The starting design was an 82-residue minibinder against a conventional protein tyrosine phosphatase from Actinomycetes, possibly a single domain of it. Every statement about binding here comes from predicted structures, and nothing was measured.

Target: MESVVVTAEFDLVQTLLRLPGHGPDAGVEHHVWPIPDGPLDGTQLAGVIRLAQAAAEALDDGRRVLVRCYHGYNRSGLVVAHALVRRGHTAERAIRLIRSRRSPWALHNELFVDYLRAGLPTARLLEELAE

Starting binder: RARAERRYRRAFRAAKNVLDALFDGVTFRLEPRRPGRGSRRAYATVELNGHTITIFFVFDDNDRVVDVFAKRDDDDDPFPFP

Predicted complex (target, then binder):
């Protein structure tokens, strides 16, 4: 079933699956990076990081951001949680915010939680120390 | 205990996969060391640009990583974990 998504309320939309039909309305920036709700390879992870950085920058600029996936809020939760981390939240607080604001079932994929708690923070720390 | 060890090693594998994707030439070495306290902690070391960086993972009572710290070998501050 094709869903109709109303995106005119947002300045940036990030879509984590291939949706049939047309994209957001004109004037809305749209990023498409399909990923599975399961293990990610390095190319897919690099895209998640780029999306999270773009979302964090947009939020810092006061822009309205929508990150969407098909259902379950694992994939969108991953990108949103990491965007919050890049804005200064801990991974644990970011996960709690998403579960309280979206669904208690958001980020039930433990692999994505492991990425958020261990993998991505380690990568950021190493990036900071690489000078 | 065996279950906790599997979760711990799974968290390190997730970190290694992300780092291999983001950094060229980084070699991960997992050297788990017990800090001698009640809380669960682990170490890894990474060689980066001629420096050894020690990465510390802190686990909660459910063996989930709740915090990560890093220290470069020329940092004079004490380790973040005893």
């Amino acid at each position: 079933m094709e869903s109709v998504v109303v995106t005119a309320e947002f300045d940036l939309v990030q879509t984590l699956l291939r949706l049939p039909g047309h994209g957001p309305d004109a004037g809305v920036e749209h990023h498409v990076w399909p990923i599975p709700d399961g293990p990610l390879d390095g190319t897919q992870l690099a895209g998640v990081i780029r999306l999270a950085q773009a979302a964090a920058e947009a939020l810092d600029d006061g822009r309205r951001v929508l990150v969407r996936c098909y259902h379950g809020y694992n994939r969108s939760g991953l990108v949103v949680a990491h965007a919050l981390v890049r804005r200064g939240h801990t991974a644990e607080r970011a996960i709690r915010l998403i579960r309280s604001r979206r669904s208690p079932w958001a980020l039930h994929n433990e692999l994505f939680v492991d990425y958020l708690r261990a993998g991505l923070p380690t990568a950021r720390l190493l990036e900071e120390l690489a000078e | 205990r065996a279950r906790a060890e599997r979760r711990y090693r799974r968290a390190f594998r997730a970190a290694k996969n992300v780092l291999d994707a983001l950094f060229d030439g980084v070699t991960f070495r997992l050297e788990p060391r017990r800090p001698g306290r009640g809380s669960r902690r682990a170490y890894a070391t990474v060689e980066l640009n001629g420096h050894t960086i020690t990465i510390f993972f802190v686990f909660d009572d459910n063996d989930r990583v709740v915090d990560v710290f890093a220290k470069r070998d020329d940092d004079d501050d004490p380790f973040p974990f005893p």

The binder laid its first helix and one face of its sheet against a mostly helical site. Its V18 and L22 reached target L45 and I49, while L19, F23 and several strand residues covered the target stretch from T122 to A130. Binder R10 formed a salt bridge with target D114.

## Round 1: R10W, A11F, F69I

Binder R10 paired with target D114, while A11 and F69 only grazed A118 and L125, respectively. Predicted binding was reduced. F11 rested against A118, but W10 hardly reached D114 and I69 made no lasting contact. Losing the salt bridge was a plausible cost, though the three effects could not be separated.

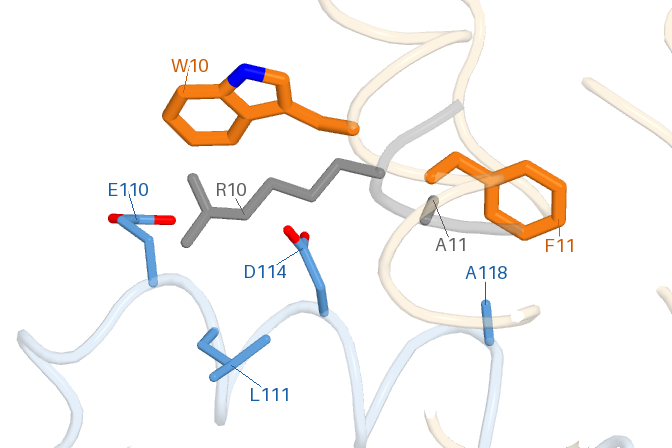
R10W and A11F near target E110, D114 and A118, with old side chains gray, new ones orange and target residues blue. Throughout, dashed lines are the polar contacts of just the one model drawn; the text follows the consensus of the predictions, so the two can differ.

## Round 2: A11M

Here A11, at the fringe of target A118, was mutated alone. The variant was inferior by the score. Methionine made fuller contact with A118, so the contacts did not explain the drop, although there may be little room for a long side chain here.

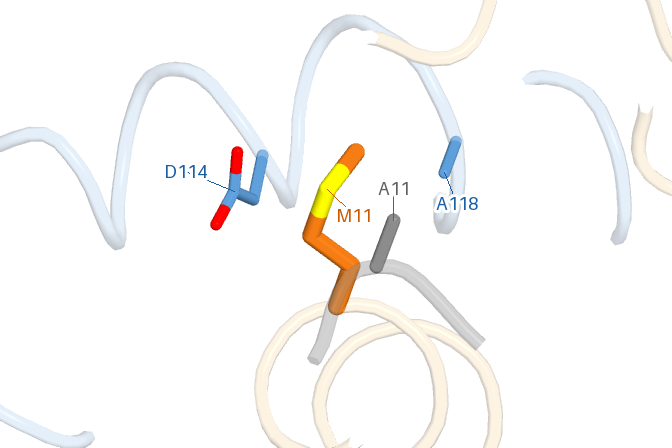
A11M beside target D114 and A118.

## Round 3: L22E

Binder L22 lay against target I49. With glutamate there, predicted binding was essentially unchanged, and the parent sequence was kept. E22 still touched I49 and formed a salt bridge with target R86, but also approached target E127. Attraction and repulsion may have roughly canceled.

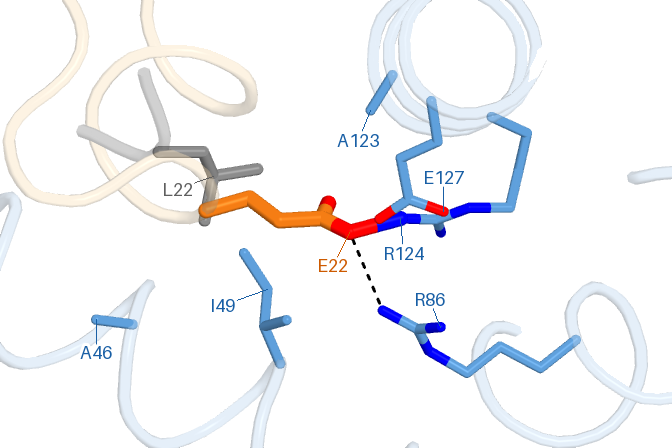
L22E among target I49, R86 and E127.

## Round 4: L19Y, A70Y

L19 in the binder helix touched target T122, A123 and L126, and A70 in the sheet touched L125. Predicted binding fell sharply, and the binder could no longer be placed reliably. Either tyrosine may have been too large for this closely fitted surface.

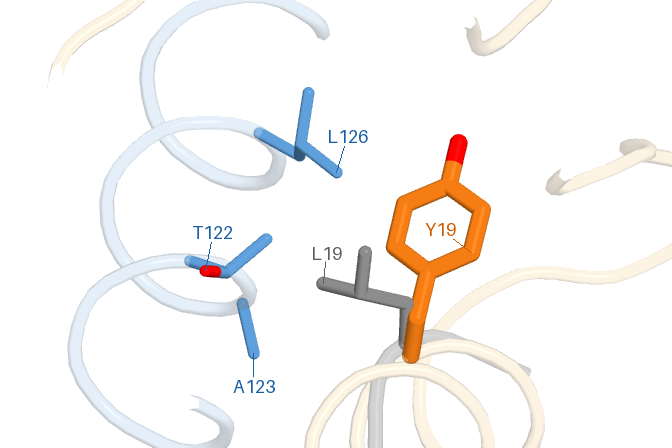
L19Y at target T122, A123 and L126.

## Round 5: H51L

H51, on the binder's third strand, had no consistent contact with the target. The mutation improved predicted binding and entered the parent sequence. L51 brushed target L129 and A130, and binder R72 now leaned on L129, although I55 lost contact with L126. Leucine probably suited this nonpolar edge better than the more polar histidine.

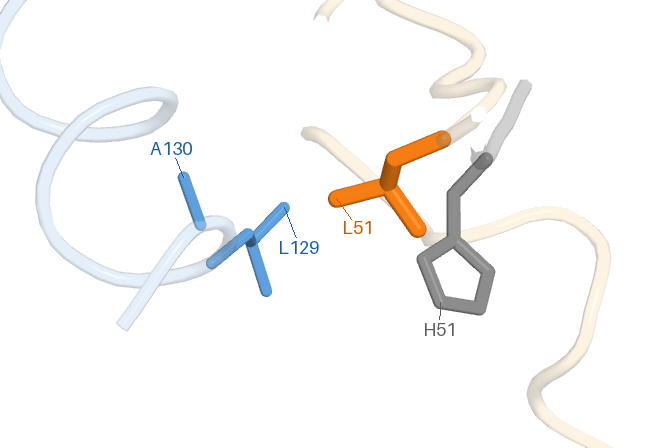
H51L near target L129 and A130, with the old binder overlaid on the new pose.

## Round 6: V18E

Binder V18 sat among target L45, G119 and L120. The glutamate variant was far inferior by the score and had no dependable docked arrangement. Burying a carboxylate among leucines and a glycine would strip away its water without offering a countercharge, which was the likely problem.

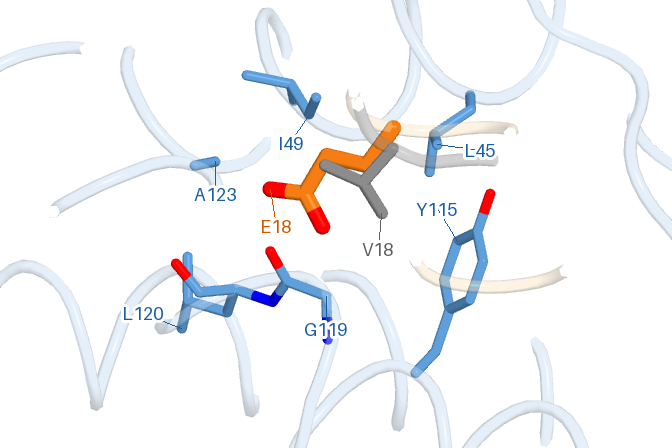
V18E with target L45, G119 and L120.

## Round 7: F28M, I55V

Binder F28 made no regular target contact, and I55 touched T122. Predicted binding improved, and both mutations were carried forward. V55 kept the T122 contact, binder V68 gained one there, and M28 stayed off the interface. A smaller side chain at 55 may have let the sheet settle closer, but neither mutation was tested alone.

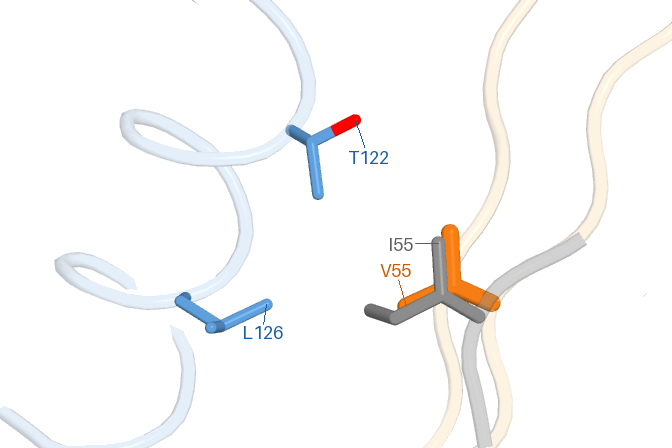
I55V next to target T122 and L126.

## Round 8: R1M, E31I, T52S

None of these three binder residues had a persistent contact with the target. The variant was superior by the score and became the parent sequence. The replacements made no such contacts either, so the interface offered no explanation. An effect on the binder's own fold was possible.

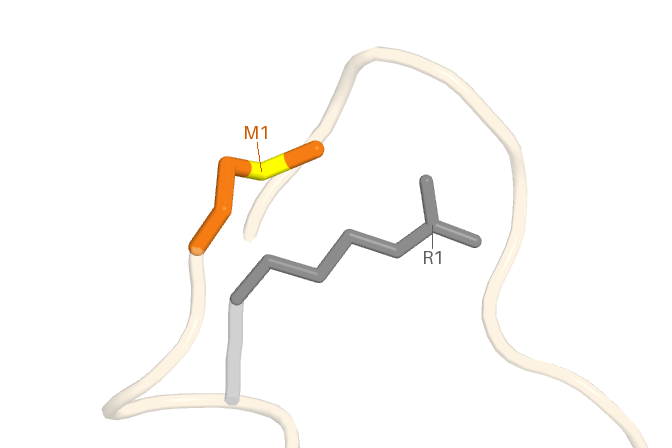
R1M, with no target residue near enough to draw.

## Round 9: A14V, L22Y, V68P

In the parent sequence, A14 touched target D114, L22 touched L45, A46 and I49, and V68 touched P121 and L125. Predicted binding was greatly reduced. V14 added Y115, and Y22 traded L45 and A46 for A123, E127 and a hydrogen bond to R86. P68 kept both contacts, but binder R64 and V65 no longer rested on target R117. Proline lacks the backbone NH used in strand pairing and may have distorted the sheet, though either larger side chain could also have contributed.

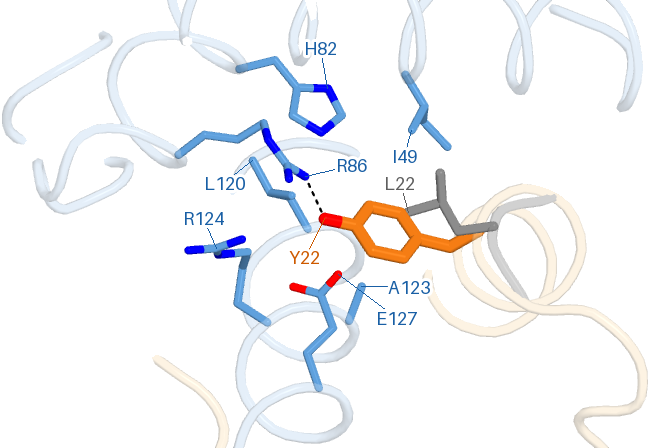
L22Y near target I49, R86, A123 and E127, with the old binder overlaid on the new pose.

## Round 10: R10V, L22H, F23Y

Binder R10 now bridged to target E110 and D114, L22 covered L45, A46 and I49, and F23 lay across A123, L126 and E127. By the score, this combination was far inferior. The pose shifted, with V10 touching D114 and Y115, H22 keeping only A46, and Y23 just skimming A130. Binder R7 picked up a salt bridge to D114, which apparently could not offset the combined loss of charge pairing and nonpolar contact.

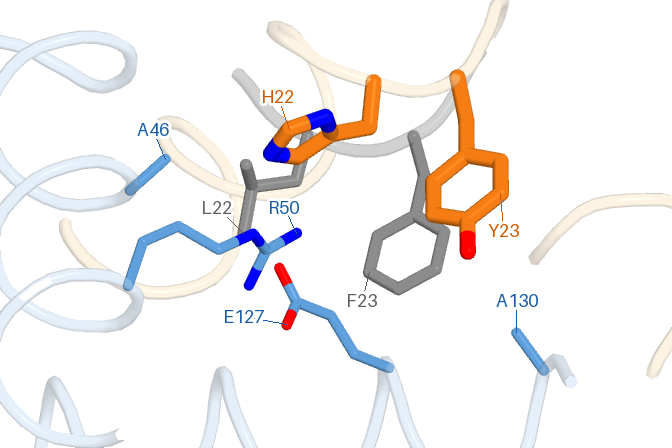
L22H and F23Y near target A46, E127 and A130, with the old binder overlaid on the new pose.

## Round 11: A15I, R72A

Binder A15 rested on target T122, and R72 on L129. A large drop in predicted binding followed. A72 still reached L129 and I15 added A118 and G119, but binder L19 and V46 lost L126, and F57 lost A118. Isoleucine may have wedged the surfaces apart, although shortening R72 could also have mattered.

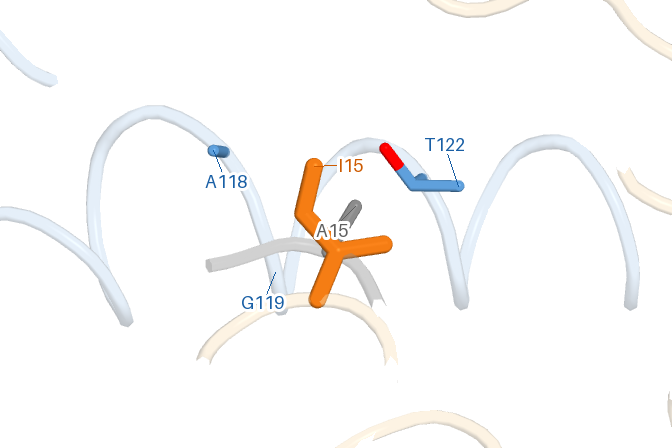
A15I against target A118, G119 and T122.

## Round 12: A11R, V18S

Binder A11 lightly touched target A118, while V18 now contacted Y115 and G119. Predicted binding was much reduced. R11 found no stable partner, and S18 retained only G119. Together with V18E, this suggested that position 18 needed a nonpolar side chain, but enlarging A11 had also been costly before.

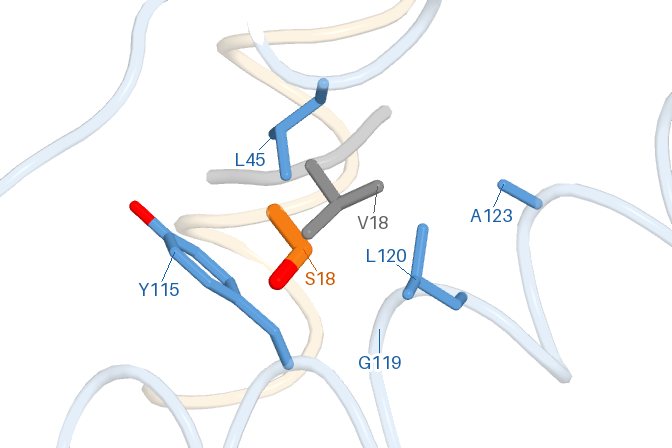
V18S near target Y115, G119 and L120.

## Round 13: A21F

Binder A21 made only glancing contact with target D41, G42 and L45. Phenylalanine proved far inferior by the score. The ring spread over G42, L45, A46 and I49, while binder L22 lost A46. More contact did not mean a better fit, perhaps because the ring crowded its neighbor.

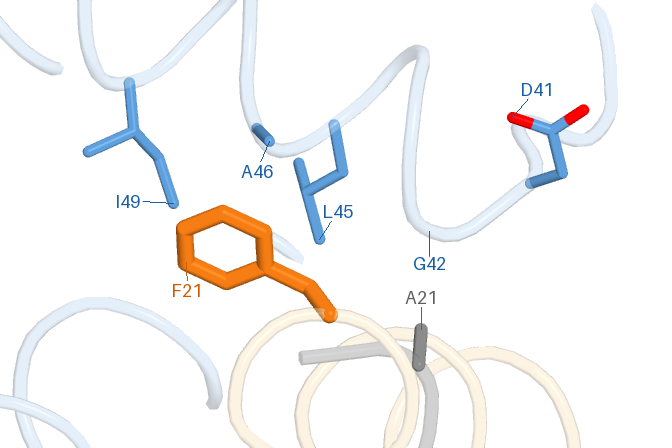
A21F over target G42, L45, A46 and I49.

## Round 14: L19F, I53M

Binder L19 touched target T122, A123 and L126, and I53 touched L126 and L129. Predicted binding declined steeply. Both replacements kept those partners, but binder F23 lost L126 and V68 lost P121. As in round 4, a ring at 19 may have been too bulky, though both rounds included a second mutation.

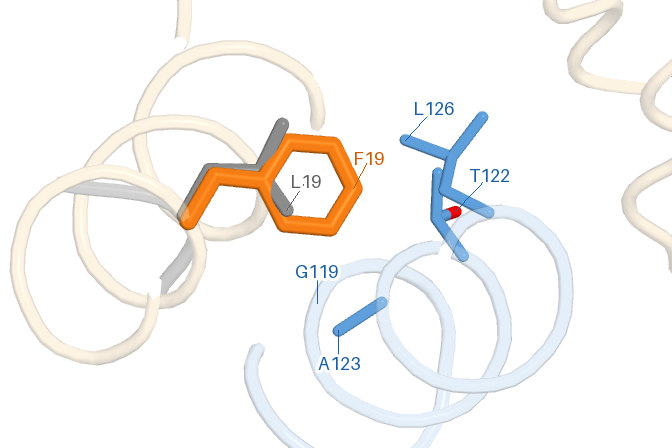
L19F against target T122, A123 and L126.

## Round 15: A14S

Binder A14 sat against target D114. Adding a hydroxyl greatly reduced predicted binding. S14 still touched D114, but binder R10 lost its salt bridge to E110. Serine, like the valine tried earlier, favors helices less than alanine and takes more room, which might explain the sensitivity.

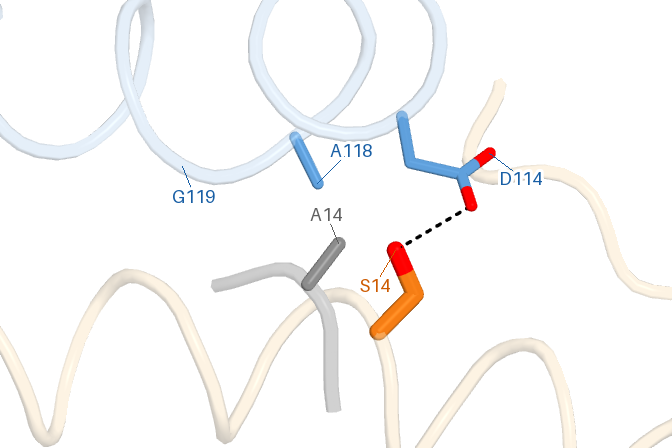
A14S beside target D114, A118 and G119.

## Round 16: R64E

Binder R64 formed a salt bridge with target E92 while lying against the like-charged R117. The charge reversal was inferior by the score. E64 paired with R117, but gave up E92 and sat near target D114. One repulsion had replaced another, and the lost packing against R117 may have tipped the balance.

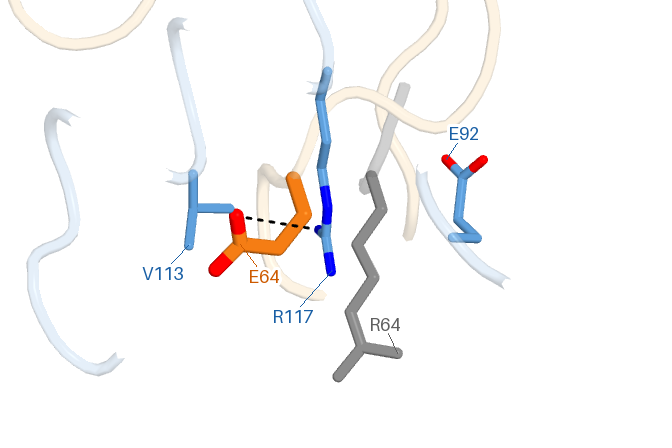
R64E between target E92 and R117.

## What the predictions favor

The best design was the parent sequence from round 8, carrying R1M, F28M, E31I, H51L, T52S and I55V. It was far superior to the start by the score, and its interface was predicted with confidence.

Final binder: MARAERRYRRAFRAAKNVLDALFDGVTMRLIPRRPGRGSRRAYATVELNGLSITVFFVFDDNDRVVDVFAKRDDDDDPFPFP

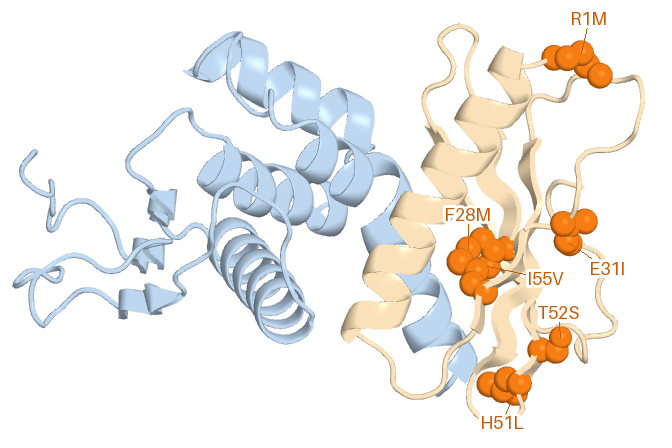
The final complex, with the target pale blue, the binder pale orange and the mutated side chains as orange spheres.

The predictions favored a close, mostly nonpolar fit. In and just after the binder helix, that meant valine at 18 against target Y115 and G119, and L19 and F23 over the T122 to E127 stretch. L22 covered target L45, A46 and I49, although glutamate was tolerated there earlier. On the sheet, aliphatic residues at 46, 51, 53, 55, 68 and 70 covered target P121 to A130, with F57 on A118. Leucine at 51 was the only gain traced to a single mutation.

At the rim, the favored designs kept binder R10 paired with target E110 and D114, and R64 with E92. Alanine was preferred at binder positions 11, 14 and 21, and probably at 15. The clearest things to avoid were added bulk at 11 or 21, serine at 14, and an acid at 18 or 64. Rings at 19 and proline at 68 also looked unfavorable, but were only seen alongside other mutations.